The site on this quorum-sensing-regulated virulence factor from Cyclobacteriaceae posed a mixed chemical problem. Its helices presented aromatic rings among polar side chains, while its loops offered glycine backbone, a glutamine and a lysine. An antibody Fv had to cover the oily surfaces while finding partners for the polar groups it shielded from water.

Target sequence: MRLRDTDPMPFGKYQGTPMANVPDSYLLWLYSKYKEQVAEGKEIRGDSHRVMLYIENFGVHNLKP

Starting Fv: VH: QVQLVQSGAEVKKPGSSVKVSCKASGGNLDYDSASWVRQAPGQGLEYLGEVMLNLGPKNYNKKFKGRVTITADKSTSTAYMELSSLRSEDTAVYYCARNEQRNFEDYLGIAYWGQGTMVTVSS VL: DVVMTQSPLSLPVTLGQPASISCRSSQSLVFSNGDTNLNWFQQRPGQSPRRLIYKVSNRASGVPDRFSGSGSGTDFTLKISRVEAEDVGVYYCMQEYQLSGTFGQGTKLEIK

Co-folded model of the target and the binder:
């Protein structure tokens, strides 16, 4: 199910924090880790996939380092 | 092996500021945080706030907001805590601590502690 | 604000006897996936704190197996199965829920 701005971050340091309040630099860093895993041929699943899609739907270019 | 080395003890007058440094080595600097915790003589531990060493985000205990500034210099892997408008009740040992994540998704909380820095505020 | 309440605040124990320290939170610390960021620290006299237990029940590296943690929701316990002289010190629980970090008041363990 798609994460919305008001939904809690499902894991990690910001677990429980509304997605809109998770720092942009943290989301960019996390996204870079997902890109590395995909480049290695790994499938992103579960809550990680939900977060990856949230970042992509928000627009990676809209996140400020 | 994670190591945290803090700057030396300080004696300060009321109304002044103090800046304590904490140099980190080891661990994963990409996503680790430096936290600051203080302990007044004979008292318990009190969380002040944190900064992610490489990524930059900060989090402060609301009690100290406006008086505490926490920063990081990623080129030297050093975190800093500055406390302004010092009062006698700010006399304490100030600890830096390192948060740990087992991987980029598995947060474990505070794991390692520095040696502490005594800050004495007296007139 | 999440308030962490420890009991007892002073715990005199005979060497070789068990000890139990309670930590209670003002709200549930459990995330929807079951995770709970409740840690225990030991501070020996004159020393920095050291981590004993992370995520309720996991012993940190180098911590003797006489230390164990348990609990859920709002109610957490640190147990020492047989107290040794080196266990003298102050024990703190700490929660890290939703960017909030607070310590309990500490429990001073002494050998009587």
């Amino acid at each position: 199910m798609r994460l919305r701005d008001t939904d809690p971050m499902p894991f990690g340091k910001y677990q429980g924090t509304p997605m809109a309040n998770v720092p942009d630099s943290y989301l960019l860093w996390l996204y870079s880790k997902y890109k590395e895993q995909v480049a290695e041929g790994k499938e992103i699943r579960g809550d990680s996939h939900r977060v990856m899609l949230y970042i992509e739907n928000f627009g990676v270019h809209n996140l400020k380092p | 092996q994670v190591q945290l080395v803090q700057s030396g003890a300080e004696v300060k007058k009321p109304g002044s500021s103090v800046k304590v440094s904490c140099k980190a080595s080891g661990g994963n600097l990409d996503y680790d945080s430096a936290s600051w915790v203080r302990q007044a003589p004979g008292q318990g531990l009190e969380y002040l706030g944190e900064v992610m060493l490489n990524l930059g985000p900060k989090n402060y205990n609301k009690k100290f907001k406006g008086r505490v500034t926490i920063t990081a210099d990623k080129s030297t892997s050093t975190a800093y805590m500055e406390l302004s408008s010092l009062r006698s009740e700010d006399t304490a040992v100030y600890y830096c601590a390192r948060n740990e994540q087992r991987n980029f998704e598995d947060y474990l909380g505070i794991a390692y502690w520095g040696q502490g820095t005594m800050v004495t505020v007296s007139s | 604000d999440v308030v962490m309440t420890q009991s007892p605040l002073s715990l005199p124990v005979t060497l070789g006897q068990p000890a139990s320290i309670s930590c209670r939170s003002s709200q549930s610390l459990v995330f929807s996936n079951g995770d709970t960021n409740l840690n225990w620290f030991q501070q020996r006299p004159g020393q920095s704190p050291r981590r004993l237990i992370y995520k309720v029940s996991n012993r940190a590296s180098g911590v003797p197996d006489r230390f164990s943690g348990s609990g859920s929701g709002t109610d957490f316990t640190l147990k020492i199965s047989r107290v040794e002289a080196e266990d003298v010190g102050v024990y703190y629980c700490m929660q890290e829920y939703q960017l909030s970090g607070t310590f309990g008041q500490g429990t001073k363990l002494e050998i009587k």

All structures and binding effects described here were predicted by a model, and none is an experimental finding. Binder residues are marked HC (heavy chain) or LC (light chain), with sequential numbering along each chain; unmarked residues belong to the target. Each trial was compared with the template, the best design up to that point.

## Trial 1: HC position 107

HC p.Tyr107Leu replaced a CDR-H3 ring that lay against target Gly12 and Lys13. The variant scored far below the template and was dropped. No reliable binding pose emerged, suggesting that a branched side chain could not stand in for a flat ring on this loop.

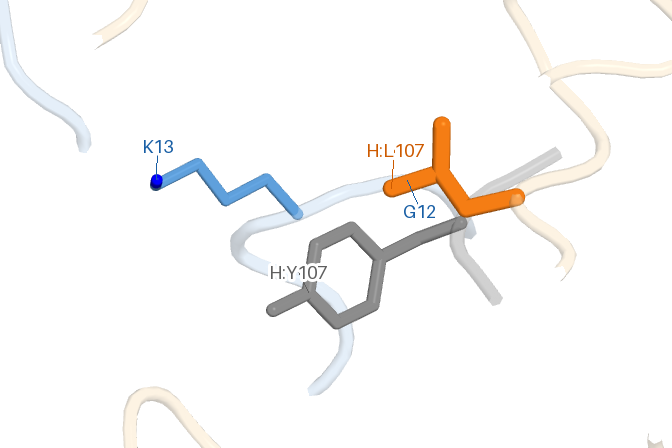
HC p.Tyr107Leu beside target Gly12 and Lys13, with the old side chain gray, the new one orange and target residues blue. The close-ups each come from a single predicted structure, whose polar contacts are dashed; a bond that most other predictions lack is treated as absent in the text.

## Trial 2: HC position 55

HC p.Leu55Pro changed a CDR-H2 leucine that touched Tyr26 and Trp29 and made a backbone hydrogen bond to Ser25. It scored level with the template, which stayed. Proline rested on Ser25 and Trp29. Elsewhere, HC Asp30 gained a backbone hydrogen bond to Trp29 and HC Met52 lost contact with Tyr14, so gains and losses may have cancelled.

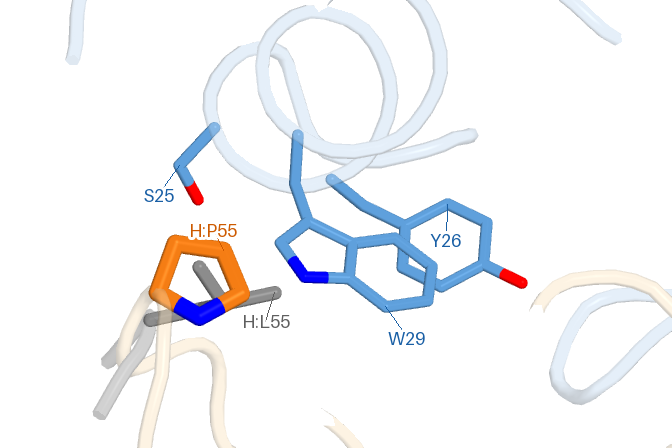
HC p.Leu55Pro with target Ser25, Tyr26 and Trp29.

## Trial 3: LC position 101

LC p.Gly101Pro altered a CDR-L3 glycine that had no lasting contact with the target. Scoring above the template, this design replaced it. Proline made no lasting contact either, so contacts did not explain the gain. Its ring restricts backbone motion and may have steadied the loop.

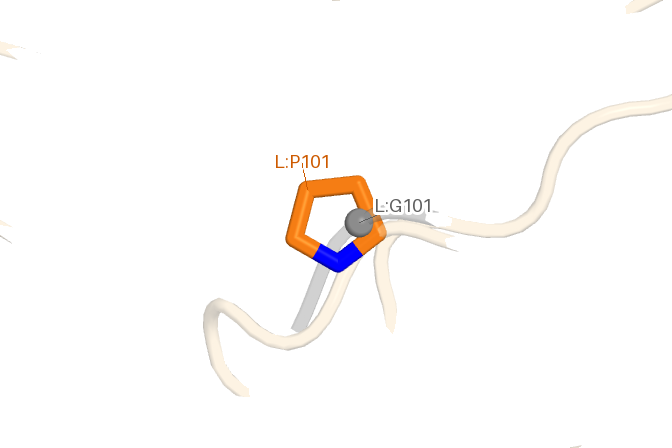
LC p.Gly101Pro, with no target residue near enough to draw.

## Trial 4: LC position 33

LC p.Asn33Gln lengthened a CDR-L1 amide that hydrogen-bonded to Gln15. The result was roughly a tie, and asparagine stayed. Glutamine leaned on Pro10 instead, apparently trading the bond for packing of similar value.

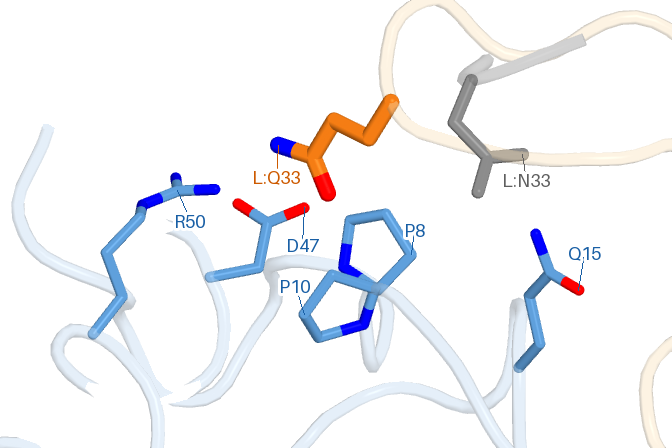
LC p.Asn33Gln among target residues including Pro10 and Gln15.

## Trial 5: HC position 33

HC p.Ser33Val removed a CDR-H1 hydroxyl that hydrogen-bonded to Lys13. This substitution scored above the template and was carried forward. Valine packed against Lys13, while LC Leu99 lost its contact with that residue. Lysine carries its charge on a long hydrocarbon stem, which probably suited a small nonpolar neighbour, especially with HC Glu50 available to pair with the charge.

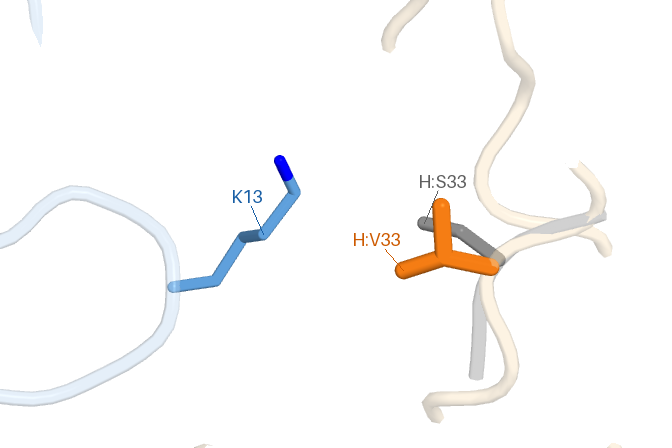
HC p.Ser33Val next to target Lys13.

## Trial 6: LC position 35

LC p.Asp35Val exchanged a CDR-L1 aspartate that hydrogen-bonded to Gln15. It scored below the template and was set aside. Valine only grazed Gln15 and offered its amide no polar partner, a likely reason for the loss.

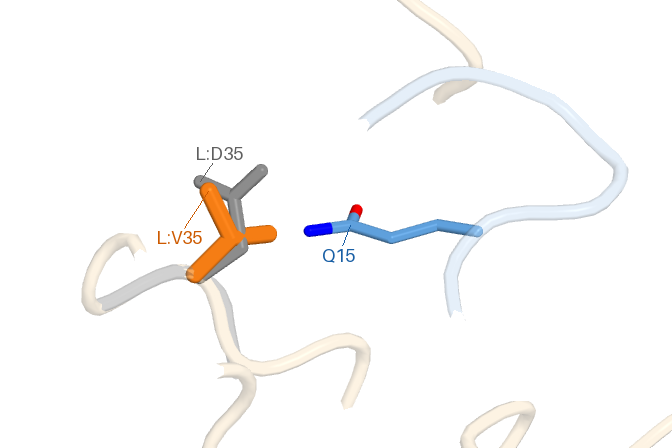
LC p.Asp35Val next to target Gln15.

## Trial 7: HC position 30

HC p.Asp30Ser removed a CDR-H1 charge that had paired with target Lys33 at the start but only brushed Trp29 in this template. The two designs scored alike, so aspartate remained. Serine also just brushed Trp29, suggesting that this side chain contributed little.

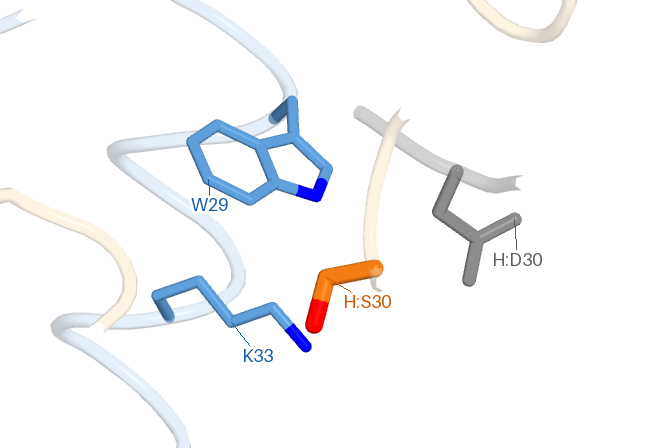
HC p.Asp30Ser with target Trp29 and Lys33.

## Trial 8: HC position 107

HC p.Tyr107Trp enlarged the ring lying on Gly12 and Lys13. It scored on a par with the template and was not adopted. Tryptophan covered the same residues. Set beside the leucine result, this implied that an aromatic face mattered more than the tyrosine hydroxyl.

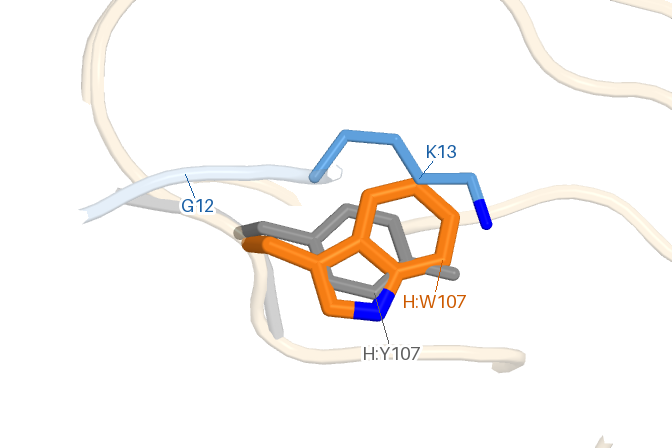
HC p.Tyr107Trp beside target Gly12 and Lys13.

## Trial 9: HC position 104

HC p.Phe104Tyr added a hydroxyl to the CDR-H3 ring nestled among Trp29, Leu30, Lys33, Tyr34 and Gln37. The variant scored about even, leaving the template unchanged. Tyrosine kept that packing and hydrogen-bonded to Gln37, but the bond may only have repaid the cost of taking the hydroxyl out of water.

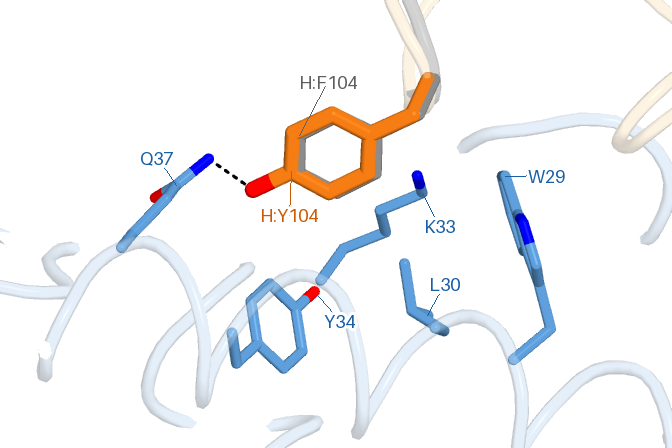
HC p.Phe104Tyr among target Trp29, Leu30, Lys33, Tyr34 and Gln37.

## Trial 10: HC position 31

HC p.Tyr31Phe took the hydroxyl off a CDR-H1 ring touching Tyr26 and Trp29. Neither design scored clearly above the other, and tyrosine stayed. Phenylalanine held those contacts and also reached Lys13, so the hydroxyl seemed dispensable.

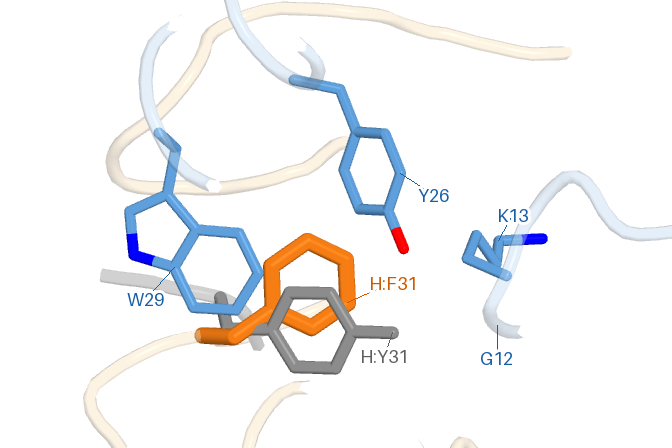
HC p.Tyr31Phe with target Gly12, Lys13, Tyr26 and Trp29.

## Trial 11: HC positions 54 and 101, LC position 37

HC p.Asn54Arg in CDR-H2, HC p.Gln101Trp in CDR-H3 and LC p.Asn37Lys in CDR-L1 replaced amides that lacked any persistent target contact. Together they scored above the template, and all were carried forward.

HC Trp101 settled against Lys13 and Tyr26. LC Lys37 hydrogen-bonded to the Gly12 backbone and lay along Gln15, while HC Arg54 made no persistent contact. Larger side chains plausibly bridged gaps to the target, but no single substitution could be credited.

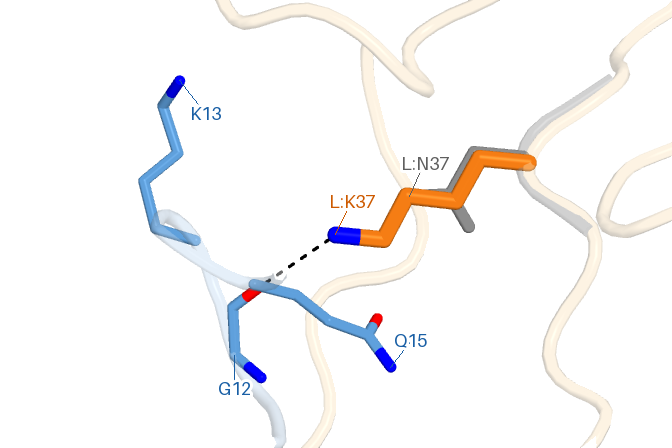
LC p.Asn37Lys with target Gly12, Lys13 and Gln15.

## Trial 12: HC position 30

HC p.Asp30Ser was tried on the new template, where the aspartate hydrogen-bonded to Trp29. It again scored level and was not kept. Serine merely skimmed Trp29, so that bond was probably worth little.

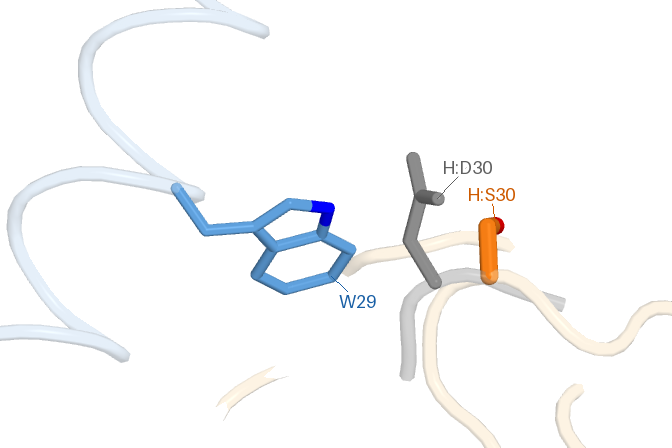
HC p.Asp30Ser next to target Trp29.

## Trial 13: LC position 99

LC p.Leu99Pro replaced a CDR-L3 leucine resting on Tyr14. The design scored much like the template, which was retained. Proline had no regular target contact; either the lost packing was minor or a stiffer loop made up for it.

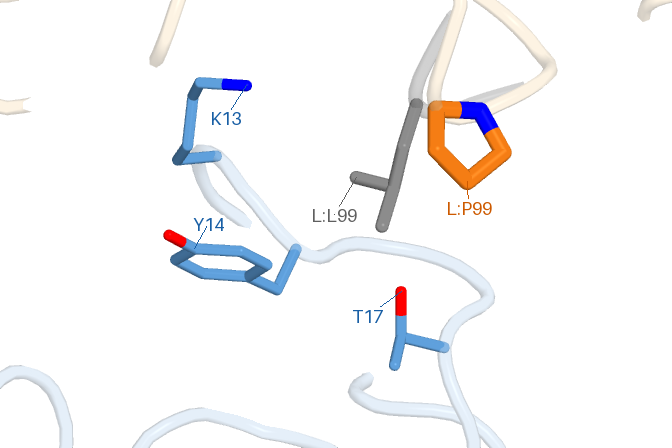
LC p.Leu99Pro with target Lys13, Tyr14 and Thr17.

## Trial 14: HC position 52

HC p.Met52Leu put a branched side chain where a CDR-H2 methionine touched Tyr14 and Tyr26. It scored no differently to speak of, and methionine stayed. Leucine kept only Tyr14, suggesting that reaching Tyr26 from here was optional.

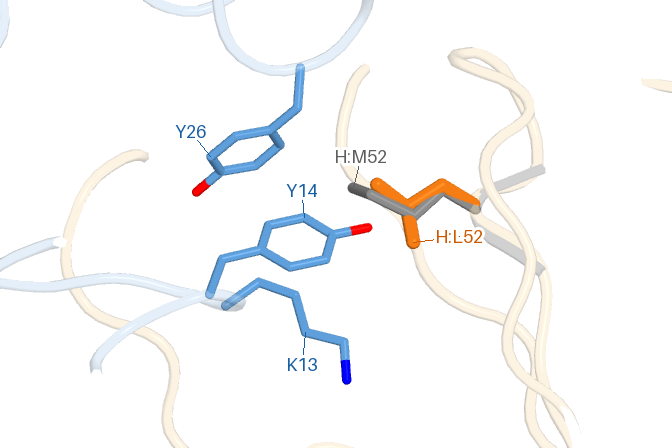
HC p.Met52Leu with target Lys13, Tyr14 and Tyr26.

## Trial 15: HC position 101, LC positions 35 and 37

This trial combined HC p.Trp101Glu, LC p.Asp35Asn and LC p.Lys37Asn. The tryptophan had covered Lys13 and Tyr26, the aspartate now only grazed Gln15, and the lysine had engaged Gln15 and the Gly12 backbone. The combination scored below the template and was discarded.

HC Glu101 scarcely reached Trp29, and LC Asn37 had no stable contact. LC Asn35 hydrogen-bonded to Gln15 and HC Met52 gained packing on Lys13, but these apparently could not offset the lost tryptophan and lysine contacts. The individual effects remained unresolved.

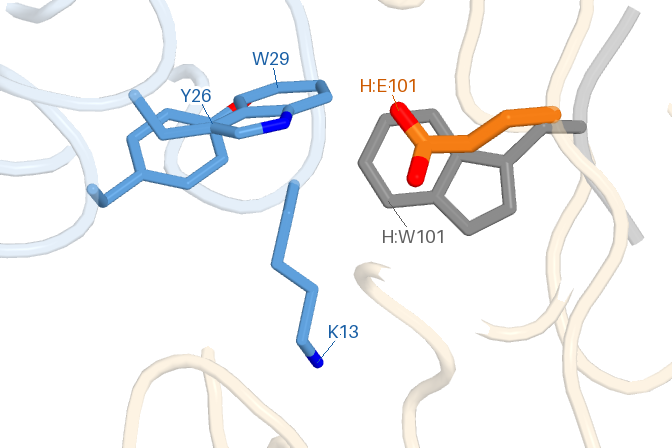
HC p.Trp101Glu with target Lys13, Tyr26 and Trp29.

## Trial 16: HC positions 33 and 107, LC position 31

HC p.Val33Tyr, HC p.Tyr107Arg and LC p.Phe31Glu were made together. The valine had touched Lys13, the tyrosine Gly12 and Lys13, and the phenylalanine Gln15 and Gly16. This variant scored far below the template and was rejected.

It could not be placed on the target with confidence. Crowding at HC position 33, a positive charge near Lys13 and the loss of rings from the target loop were all possible causes.

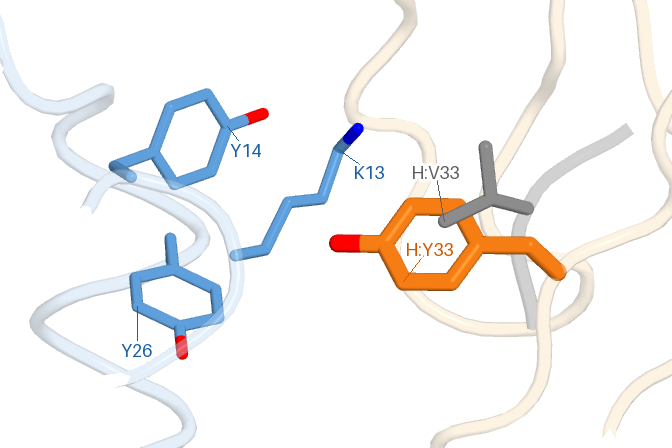
HC p.Val33Tyr with target Lys13, Tyr14 and Tyr26.

## The resulting design

The best design carried HC p.Ser33Val, HC p.Asn54Arg, HC p.Gln101Trp, LC p.Asn37Lys and LC p.Gly101Pro. It scored far above the starting Fv, and its interface was predicted with confidence.

Final Fv: VH: QVQLVQSGAEVKKPGSSVKVSCKASGGNLDYDVASWVRQAPGQGLEYLGEVMLRLGPKNYNKKFKGRVTITADKSTSTAYMELSSLRSEDTAVYYCARNEWRNFEDYLGIAYWGQGTMVTVSS VL: DVVMTQSPLSLPVTLGQPASISCRSSQSLVFSNGDTKLNWFQQRPGQSPRRLIYKVSNRASGVPDRFSGSGSGTDFTLKISRVEAEDVGVYYCMQEYQLSPTFGQGTKLEIK

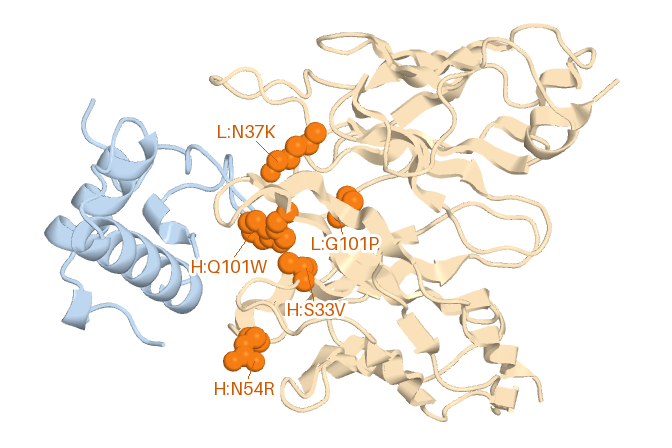
The final complex, with the target pale blue, the binder pale orange and side chains that differ from the start as orange spheres.

The predictions favored a binder that surrounded target Lys13, with an acid at HC 50, a small nonpolar side chain at HC 33 and an aromatic ring at HC 107. Tryptophan at HC 101 and lysine at LC 37 were favored as part of a set with HC Arg54, and proline at LC 101 helped without steady target contact. On the helical surface, HC 104 packed broadly as either phenylalanine or tyrosine, while LC Phe31 covered Gln15 and Gly16 in the loop.

HC 30, 31, 52 and 55 and LC 33 and 99 tolerated the substitutions tried. The predictions argued against losing the ring at HC 107, placing a nonpolar residue at LC 35 beside Gln15, or combining changes that traded interface rings for charged side chains.